# A helical minibinder against an Octactis speculum amidotransferase domain

A phenylalanine on a lysine-rich helix marked the binding site on the Asn/Gln amidotransferase domain-containing protein from Octactis speculum. All structures and binding effects described here were computed, and none was measured.

Target sequence: MTSPRPLTSSPRKSPASIVEEEGWRQVTDAAELEAIAWAVLDGHSDDVIQWRTATETKQKKRAGKILKFLVGAGMKSTKGLAAPQRLQQAIETALAAQRQTPFV

Starting binder, 74 residues: MSEEERLASDERMLREMLPFAQEFAPDFAKYLRKTPSPEYRKALLSLLIEYIEWFVLFLYDFFLDDEEDEDEED

Backbone model:
Amino acid sequence: MTSPRPLTSSPRKSPASIVEEEGWRQVTDAAELEAIAWAVLDGHSDDVIQWRTATETKQKKRAGKILKFLVGAGMKSTKGLAAPQRLQQAIETALAAQRQTPFV
Amino acid sequence: MSEEERLASDERMLREMLPFAQEFAPDFAKYLRKTPSPEYRKALLSLLIEYIEWFVLFLYDFFLDDEEDEDEED
């Protein structure tokens, strides 16, 4: 509890203490949502490639389908406590930031 | 992209997401029981509504409104 970022996955504390802290809060902080979005993209790089290809070839419905899947992955990583609409905004922002690479 | 590759990708996405969707409602009920605040409980119920909307649209996109039929490039 002295470090802002734990280095290892530690065993959980007593169940009552952990449930009080982790079970009550929505994920609404913009920086936390942004971190979730980037983690989603890093963990689903093949799907991001498909999203980019669909976008570049004007397959808007395919891109939207993949985007909904990526939003779902972010919800899954927070056990449903991050709102889909906010996750979508964060994921769209991260996807746009990736598209600013110099190639293409 | 070939139709086979597209279907395989869709199947993979569904396989990843459906188990989460099956577990969401029981976990959500636990969160509602734990919250002490009426305002926070209302916020959690709003989250549930957004989840249901996302889930229905997710299923619609993957099972009912197939993108292949939508493209109709003649």
């Amino acid at each position: 509890m002295t470090s802002p970022r734990p280095l290892t996955s530690s065993p959980r504390k007593s169940p009552a203490s952990i449930v009080e802290e982790e079970g009550w809060r929505q994920v609404t902080d913009a920086a936390e949502l942004e971190a979730i979005a980037w983690a989603v993209l890093d963990g689903h790089s093949d799907d991001v490639i498909q999203w980019r290809t669909a976008t570049e070839t004007k397959q808007k419905k395919r891109a939207g389908k993949i985007l909904k899947f990526l939003v779902g992955a972010g919800m899954k990583s927070t056990k449903g406590l991050a709102a889909p609409q906010r996750l979508q905004q964060a994921i769209e922002t991260a996807l746009a930031a990736q598209r600013q690479t110099p190639f293409v | 992209m070939s139709e086979e590759e597209r279907l395989a990708s869709d199947e993979r996405m569904l396989r990843e997401m459906l188990p989460f969707a099956q577990e969401f409602a029981p976990d959500f009920a636990k969160y509602l029981r734990k919250t002490p605040s009426p305002e926070y409980r209302k916020a959690l119920l709003s989250l549930l509504i957004e989840y249901i909307e996302w889930f229905v649209l997710f299923l619609y996109d993957f099972f009912l409104d197939d993108e292949e039929d939508e493209d109709e490039e003649d």

That phenylalanine, target F69, met M13, E16 and M17 on the binder's first helix and F58 on its second. To one side lay the target's basic R62, K65 and K68; to the other lay its M75, the loop from K79 to A83, and W24. Each variant introduced replacements into the baseline, the best binder up to that point.

## The target loop and the edges of the site

Y31→R, in the first helix, was expected to enhance affinity. The tyrosine had only grazed target G23 and W24, whereas arginine lay against W24 and L81 and hydrogen-bonded to the K79 backbone. Its long stem and hydrogen-donating tip probably suited a nonpolar surface bordered by a backbone carbonyl. Although binder E67 lost its salt bridge to target R62, this variant became the baseline.

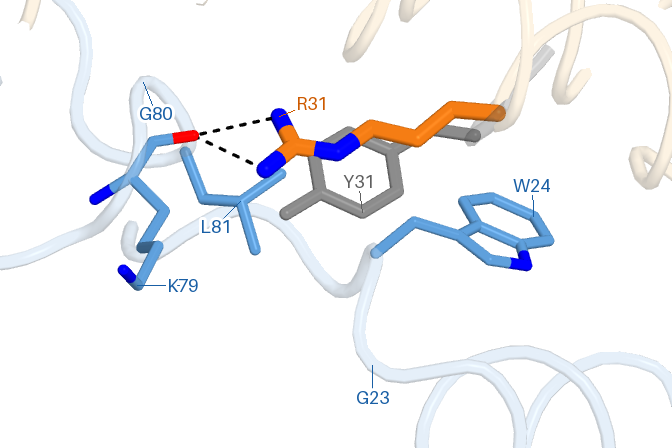
Y31→R, with the old side chain gray, the new one orange, and target G23, W24, K79, G80 and L81 blue. Dashes in these pictures mark polar contacts in a single prediction; a bond that most other predictions lack is treated as absent in the text.

S2→T left predicted affinity essentially unchanged. Neither side chain, in the binder's opening loop, held a steady contact. Elsewhere, binder R31 and L44 lost contact with target W24, and binder Y40 with target V19, at no evident cost. S2 stayed.

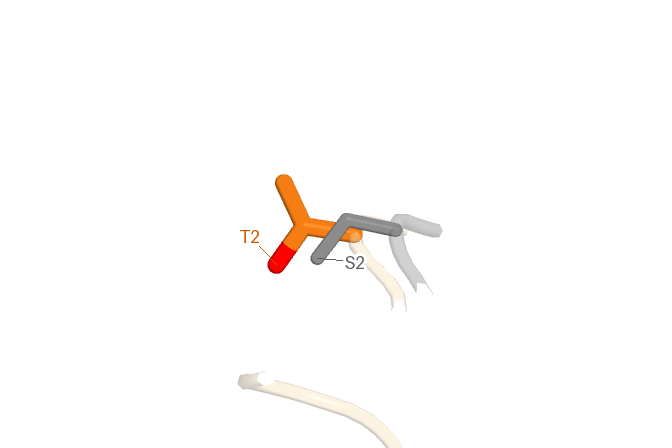
S2→T, with no target residue near enough to draw.

R31→V/D71→Y was expected to reduce affinity. Valine still touched target W24 but gave up L81 and the K79 hydrogen bond, while the tyrosine, in the third helix, gained contact with target Q59. The lost bond was a plausible cause, though neither replacement was tested alone.

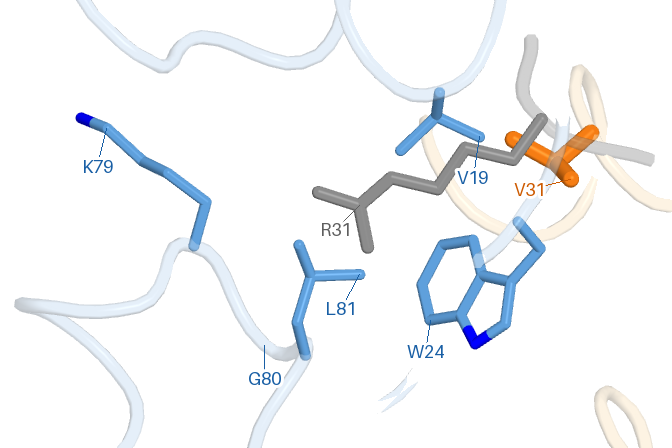
R31→V beside target W24, K79 and L81.

With T35→A/E50→A, modelled affinity held steady and the baseline was retained. Binder T35, in a loop, had merely brushed target W24, and alanine made no lasting contact. In the second helix, A50 rested on target P84 as glutamate had, suggesting that this contact needed no carboxylate.

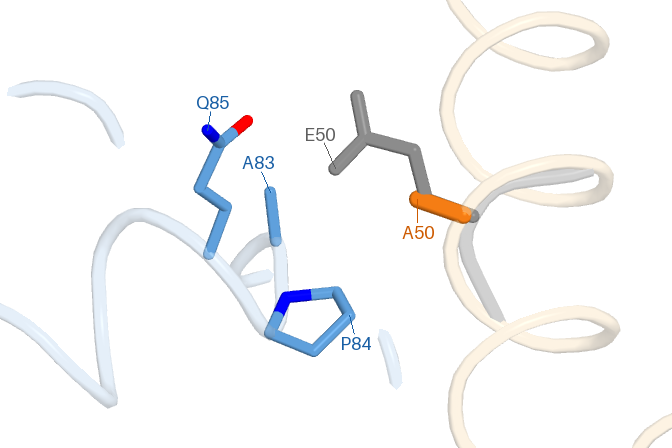
E50→A beside target A83, P84 and Q85.

## The target's central helix and its neighbours

R12→K/D61→S made little difference to predicted affinity and was not kept. Lysine preserved the first helix's salt bridge to target D47. Serine, in the second helix, traded packing and a salt bridge with target K68 for contact with K65. Binder M13 also gained contact with K65, while binder L44 left target W24 and binder D65 lost its bridge to target K61. Exposed salt bridges often contribute little because water competes for both partners, which may explain the tolerance.

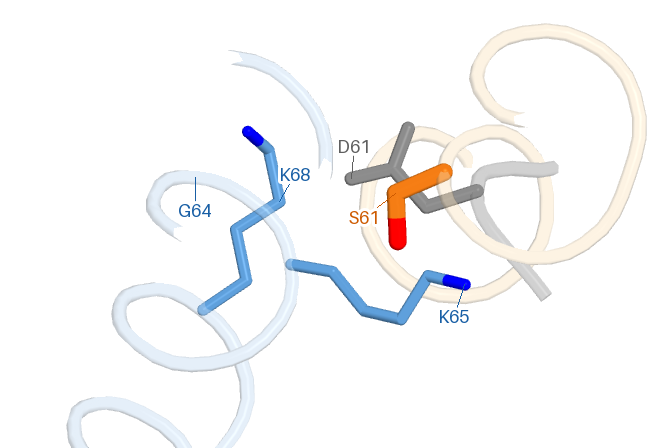
D61→S near target G64, K65 and K68.

Nor was E67→A expected to shift affinity. This third-helix glutamate had only skimmed target K61, and alanine found no steady partner. The contact of binder Y40 with target V19 and the bridge from binder D65 to target K61 also disappeared. The baseline kept E67.

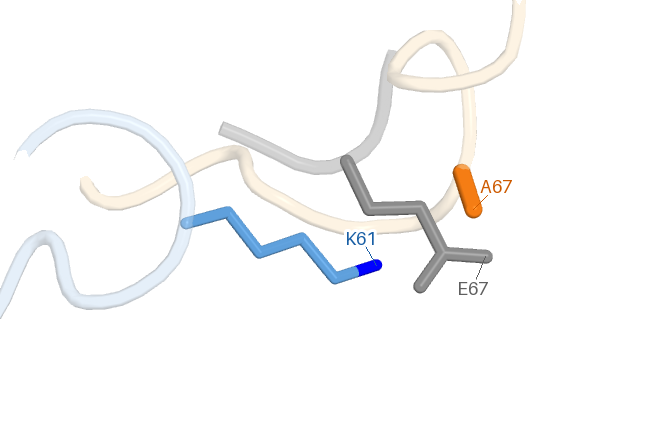
E67→A near target K61.

M13→V/M17→G was expected to reduce affinity sharply. The two methionines had covered target F69, with M13 also reaching target I66 and M17 target G72. Valine retained only F69, and glycine scarcely met it. Binder F24 gained contact with target K79, but binder D10 lost its bridge to target R62 and binder E16 its bond to target H44. Lost nonpolar packing and glycine's tendency to loosen helices could both have contributed.

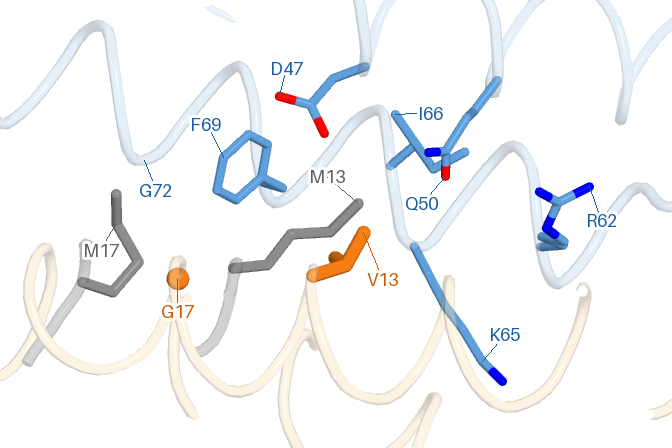
M13→V/M17→G facing target I66, F69 and G72.

For L57→S, in the second helix, the prediction was enhanced affinity. Leucine had simply leaned on target K68; serine kept that contact and added a hydrogen bond to it. A small hydroxyl probably complemented the lysine's charged end better than a hydrocarbon did. S57 joined R31 in the baseline.

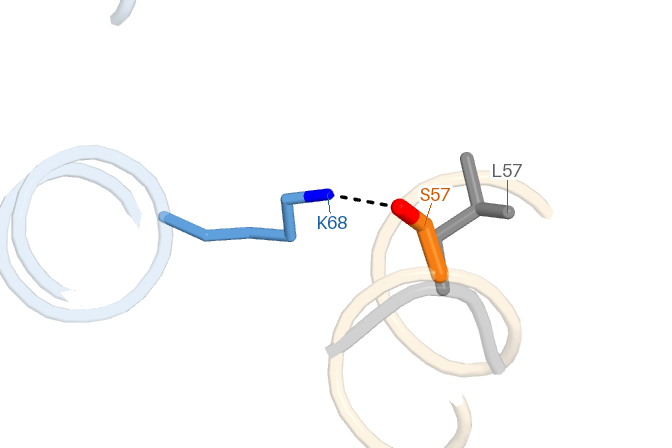
L57→S beside target K68.

## The two flanks of the site

R31→M brought a large predicted reduction in affinity. In this baseline, arginine hydrogen-bonded to the backbones of target G23 and K79 and touched L81. Methionine lay against target W24 and L81 but made neither bond. Together with the tyrosine and valine variants, this suggested that nonpolar contact could not substitute for arginine's polar tip.

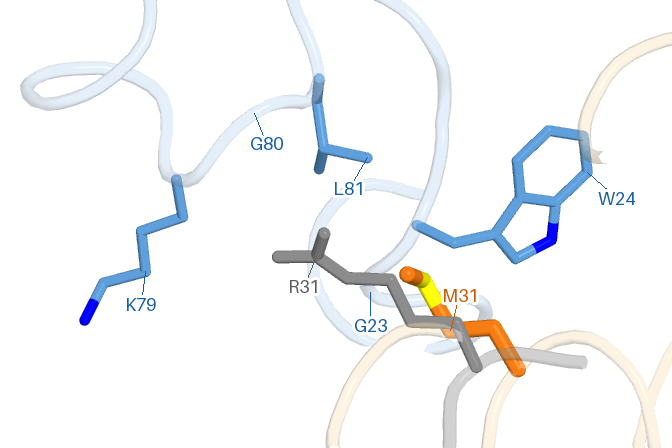
R31→M among target G23, W24, K79 and L81.

R6→Y/E67→D was expected to reduce affinity. Binder R6, in the first helix, had sat close to the like charges of target R62 and K65, and tyrosine removed that apparent repulsion while still touching R62. Aspartate lost only a glancing contact with target K61. These contacts did not explain the decline.

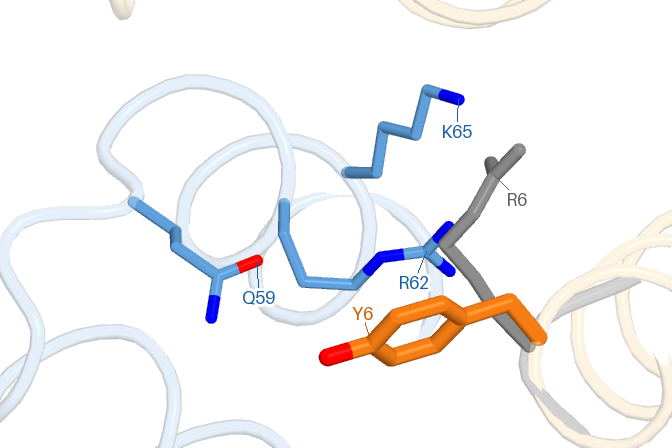
R6→Y near target Q59, R62 and K65.

## Around target F69

F62→Y, in the second helix, also reduced predicted affinity. Both rings rested against target K65, so the contacts offered no clear reason. The added hydroxyl may have been partly shielded from water without finding a partner.

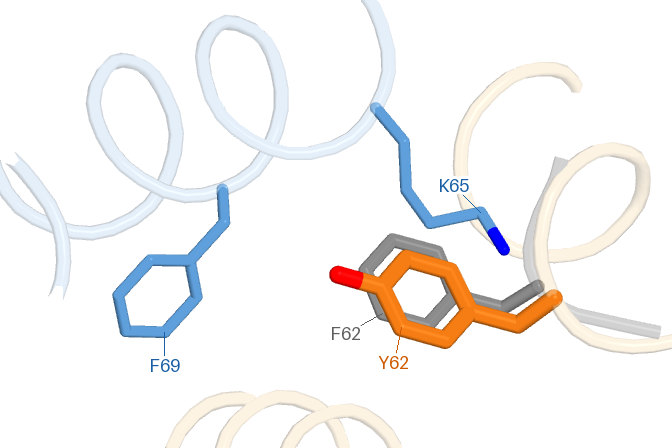
F62→Y beside target K65 and F69.

The replacement E16→D was expected to reduce affinity. Glutamate had lain across target F69 and hydrogen-bonded to target H44. Aspartate, with the same charge but one methylene fewer, kept the packing and lost the bond, suggesting that reach mattered.

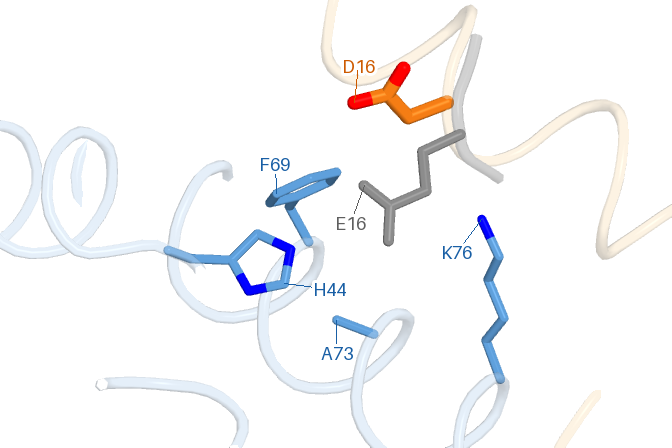
E16→D with target H44, F69, A73 and K76.

For F58→N/E70→Q, a steep reduction in affinity was predicted. Binder F58 had pressed against target K68 and F69, whereas E70, in the third helix, had no stable contact. Loss of the aromatic ring was the likelier cause, but the replacements came together, and the complex could not be modelled reliably enough to read its new contacts.

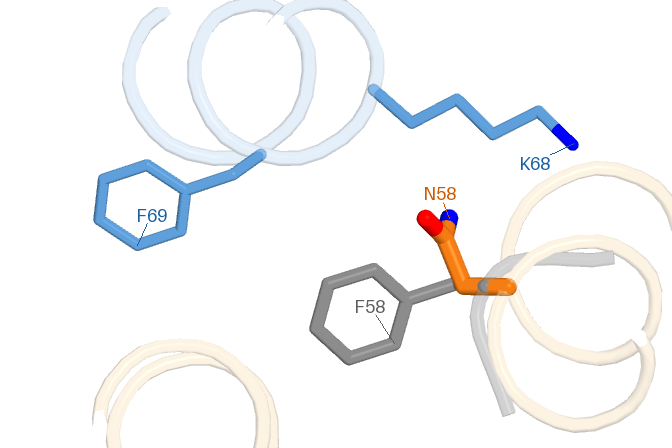
F58→N with target K68 and F69.

E16→A was expected to reduce affinity greatly. Like aspartate, alanine still touched target F69 but made no bond to H44. Its larger penalty might reflect the further loss of charge and side-chain bulk. The baseline kept glutamate.

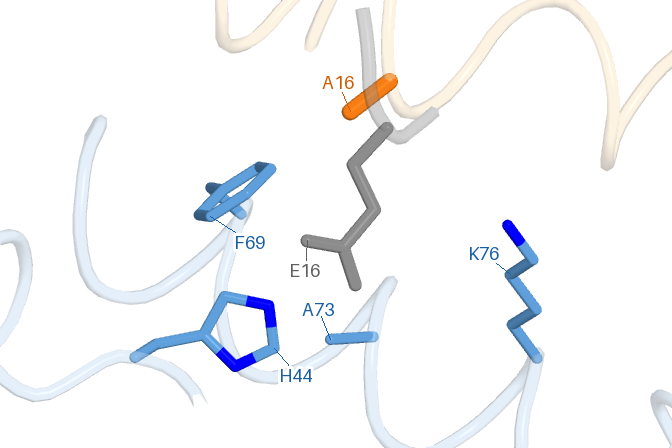
E16→A with target H44, F69, A73 and K76.

## Around target M75 and W24

F20→W/F24→N, both in the first helix, was expected to enhance affinity. Tryptophan met the same target residues as phenylalanine had, M75, K76 and G80. At binder position 24, packing against target G80 gave way to faint contact with K79 and G80. The broader ring may have covered its patch better, or asparagine may have suited an exposed edge; their effects could not be separated. Both entered the baseline.

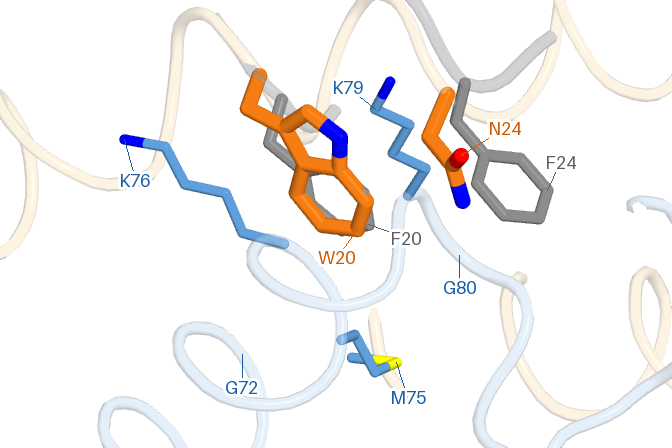
F20→W/F24→N beside target M75, K76, K79 and G80.

Predicted affinity hardly moved with Y40→L, in the second helix. Tyrosine had no steady contact in this baseline, and leucine reached target W24. The added contact brought no evident benefit, and Y40 stayed.

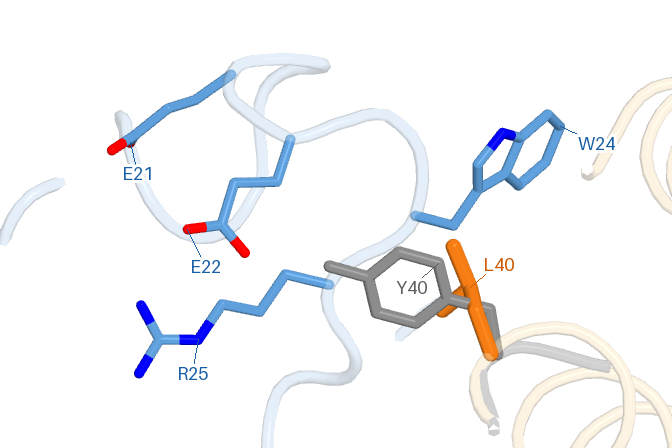
Y40→L near target E21, E22, W24 and R25.

Y51→Q, further along that helix, was expected to reduce affinity. Glutamine kept the contact with target M75 and even added a hydrogen bond to the target's G80 backbone. Aromatic rings pair well with methionine, and the new bond probably failed to repay the loss of the ring.

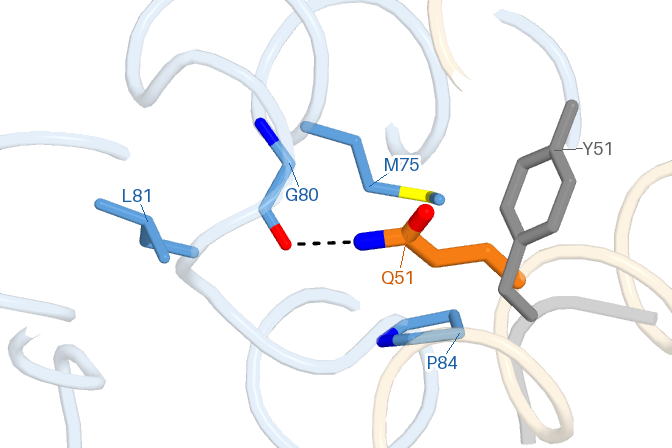
Y51→Q among target M75, G80, L81 and P84.

## The whole interface

The best design carried F20→W/F24→N/Y31→R/L57→S, which together were expected to enhance affinity greatly over the start. Its interface was modelled with confidence.

Final binder: MSEEERLASDERMLREMLPWAQENAPDFAKRLRKTPSPEYRKALLSLLIEYIEWFVSFLYDFFLDDEEDEDEED

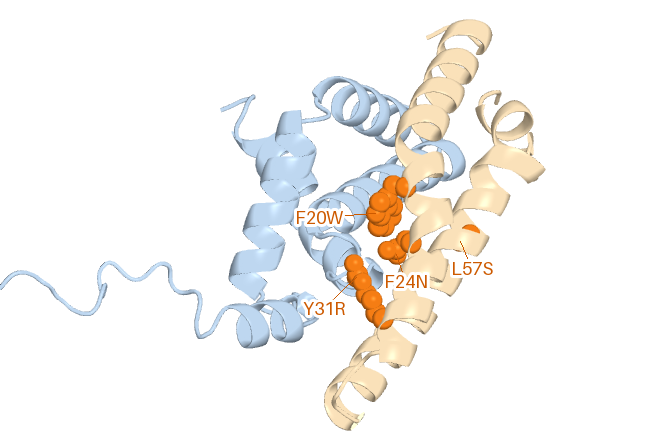
The final complex, with the target pale blue, the binder pale orange, and side chains that differ from the start as orange spheres.

The predictions favored a binder with substantial nonpolar side chains over target F69, M75 and the neighbouring lysine stems: methionines at binder positions 13 and 17, phenylalanines at 58 and 62, tyrosine at 51, and tryptophan at 20 alongside asparagine at 24. The evidence for 13, 17, 20, 24 and 58 came only from paired replacements. Binder W54 and D10 also sat in the interface but were never varied.

Around this core, the predictions favored three hydrogen-bonding binder residues: E16 reaching target H44, R31 reaching the target's K79 backbone, and S57 meeting target K68. They disfavored shortening E16, making position 31 nonpolar, adding a hydroxyl to F62, or stripping bulk from the core, and they offered no gain from the peripheral replacements S2→T, Y40→L and E67→A.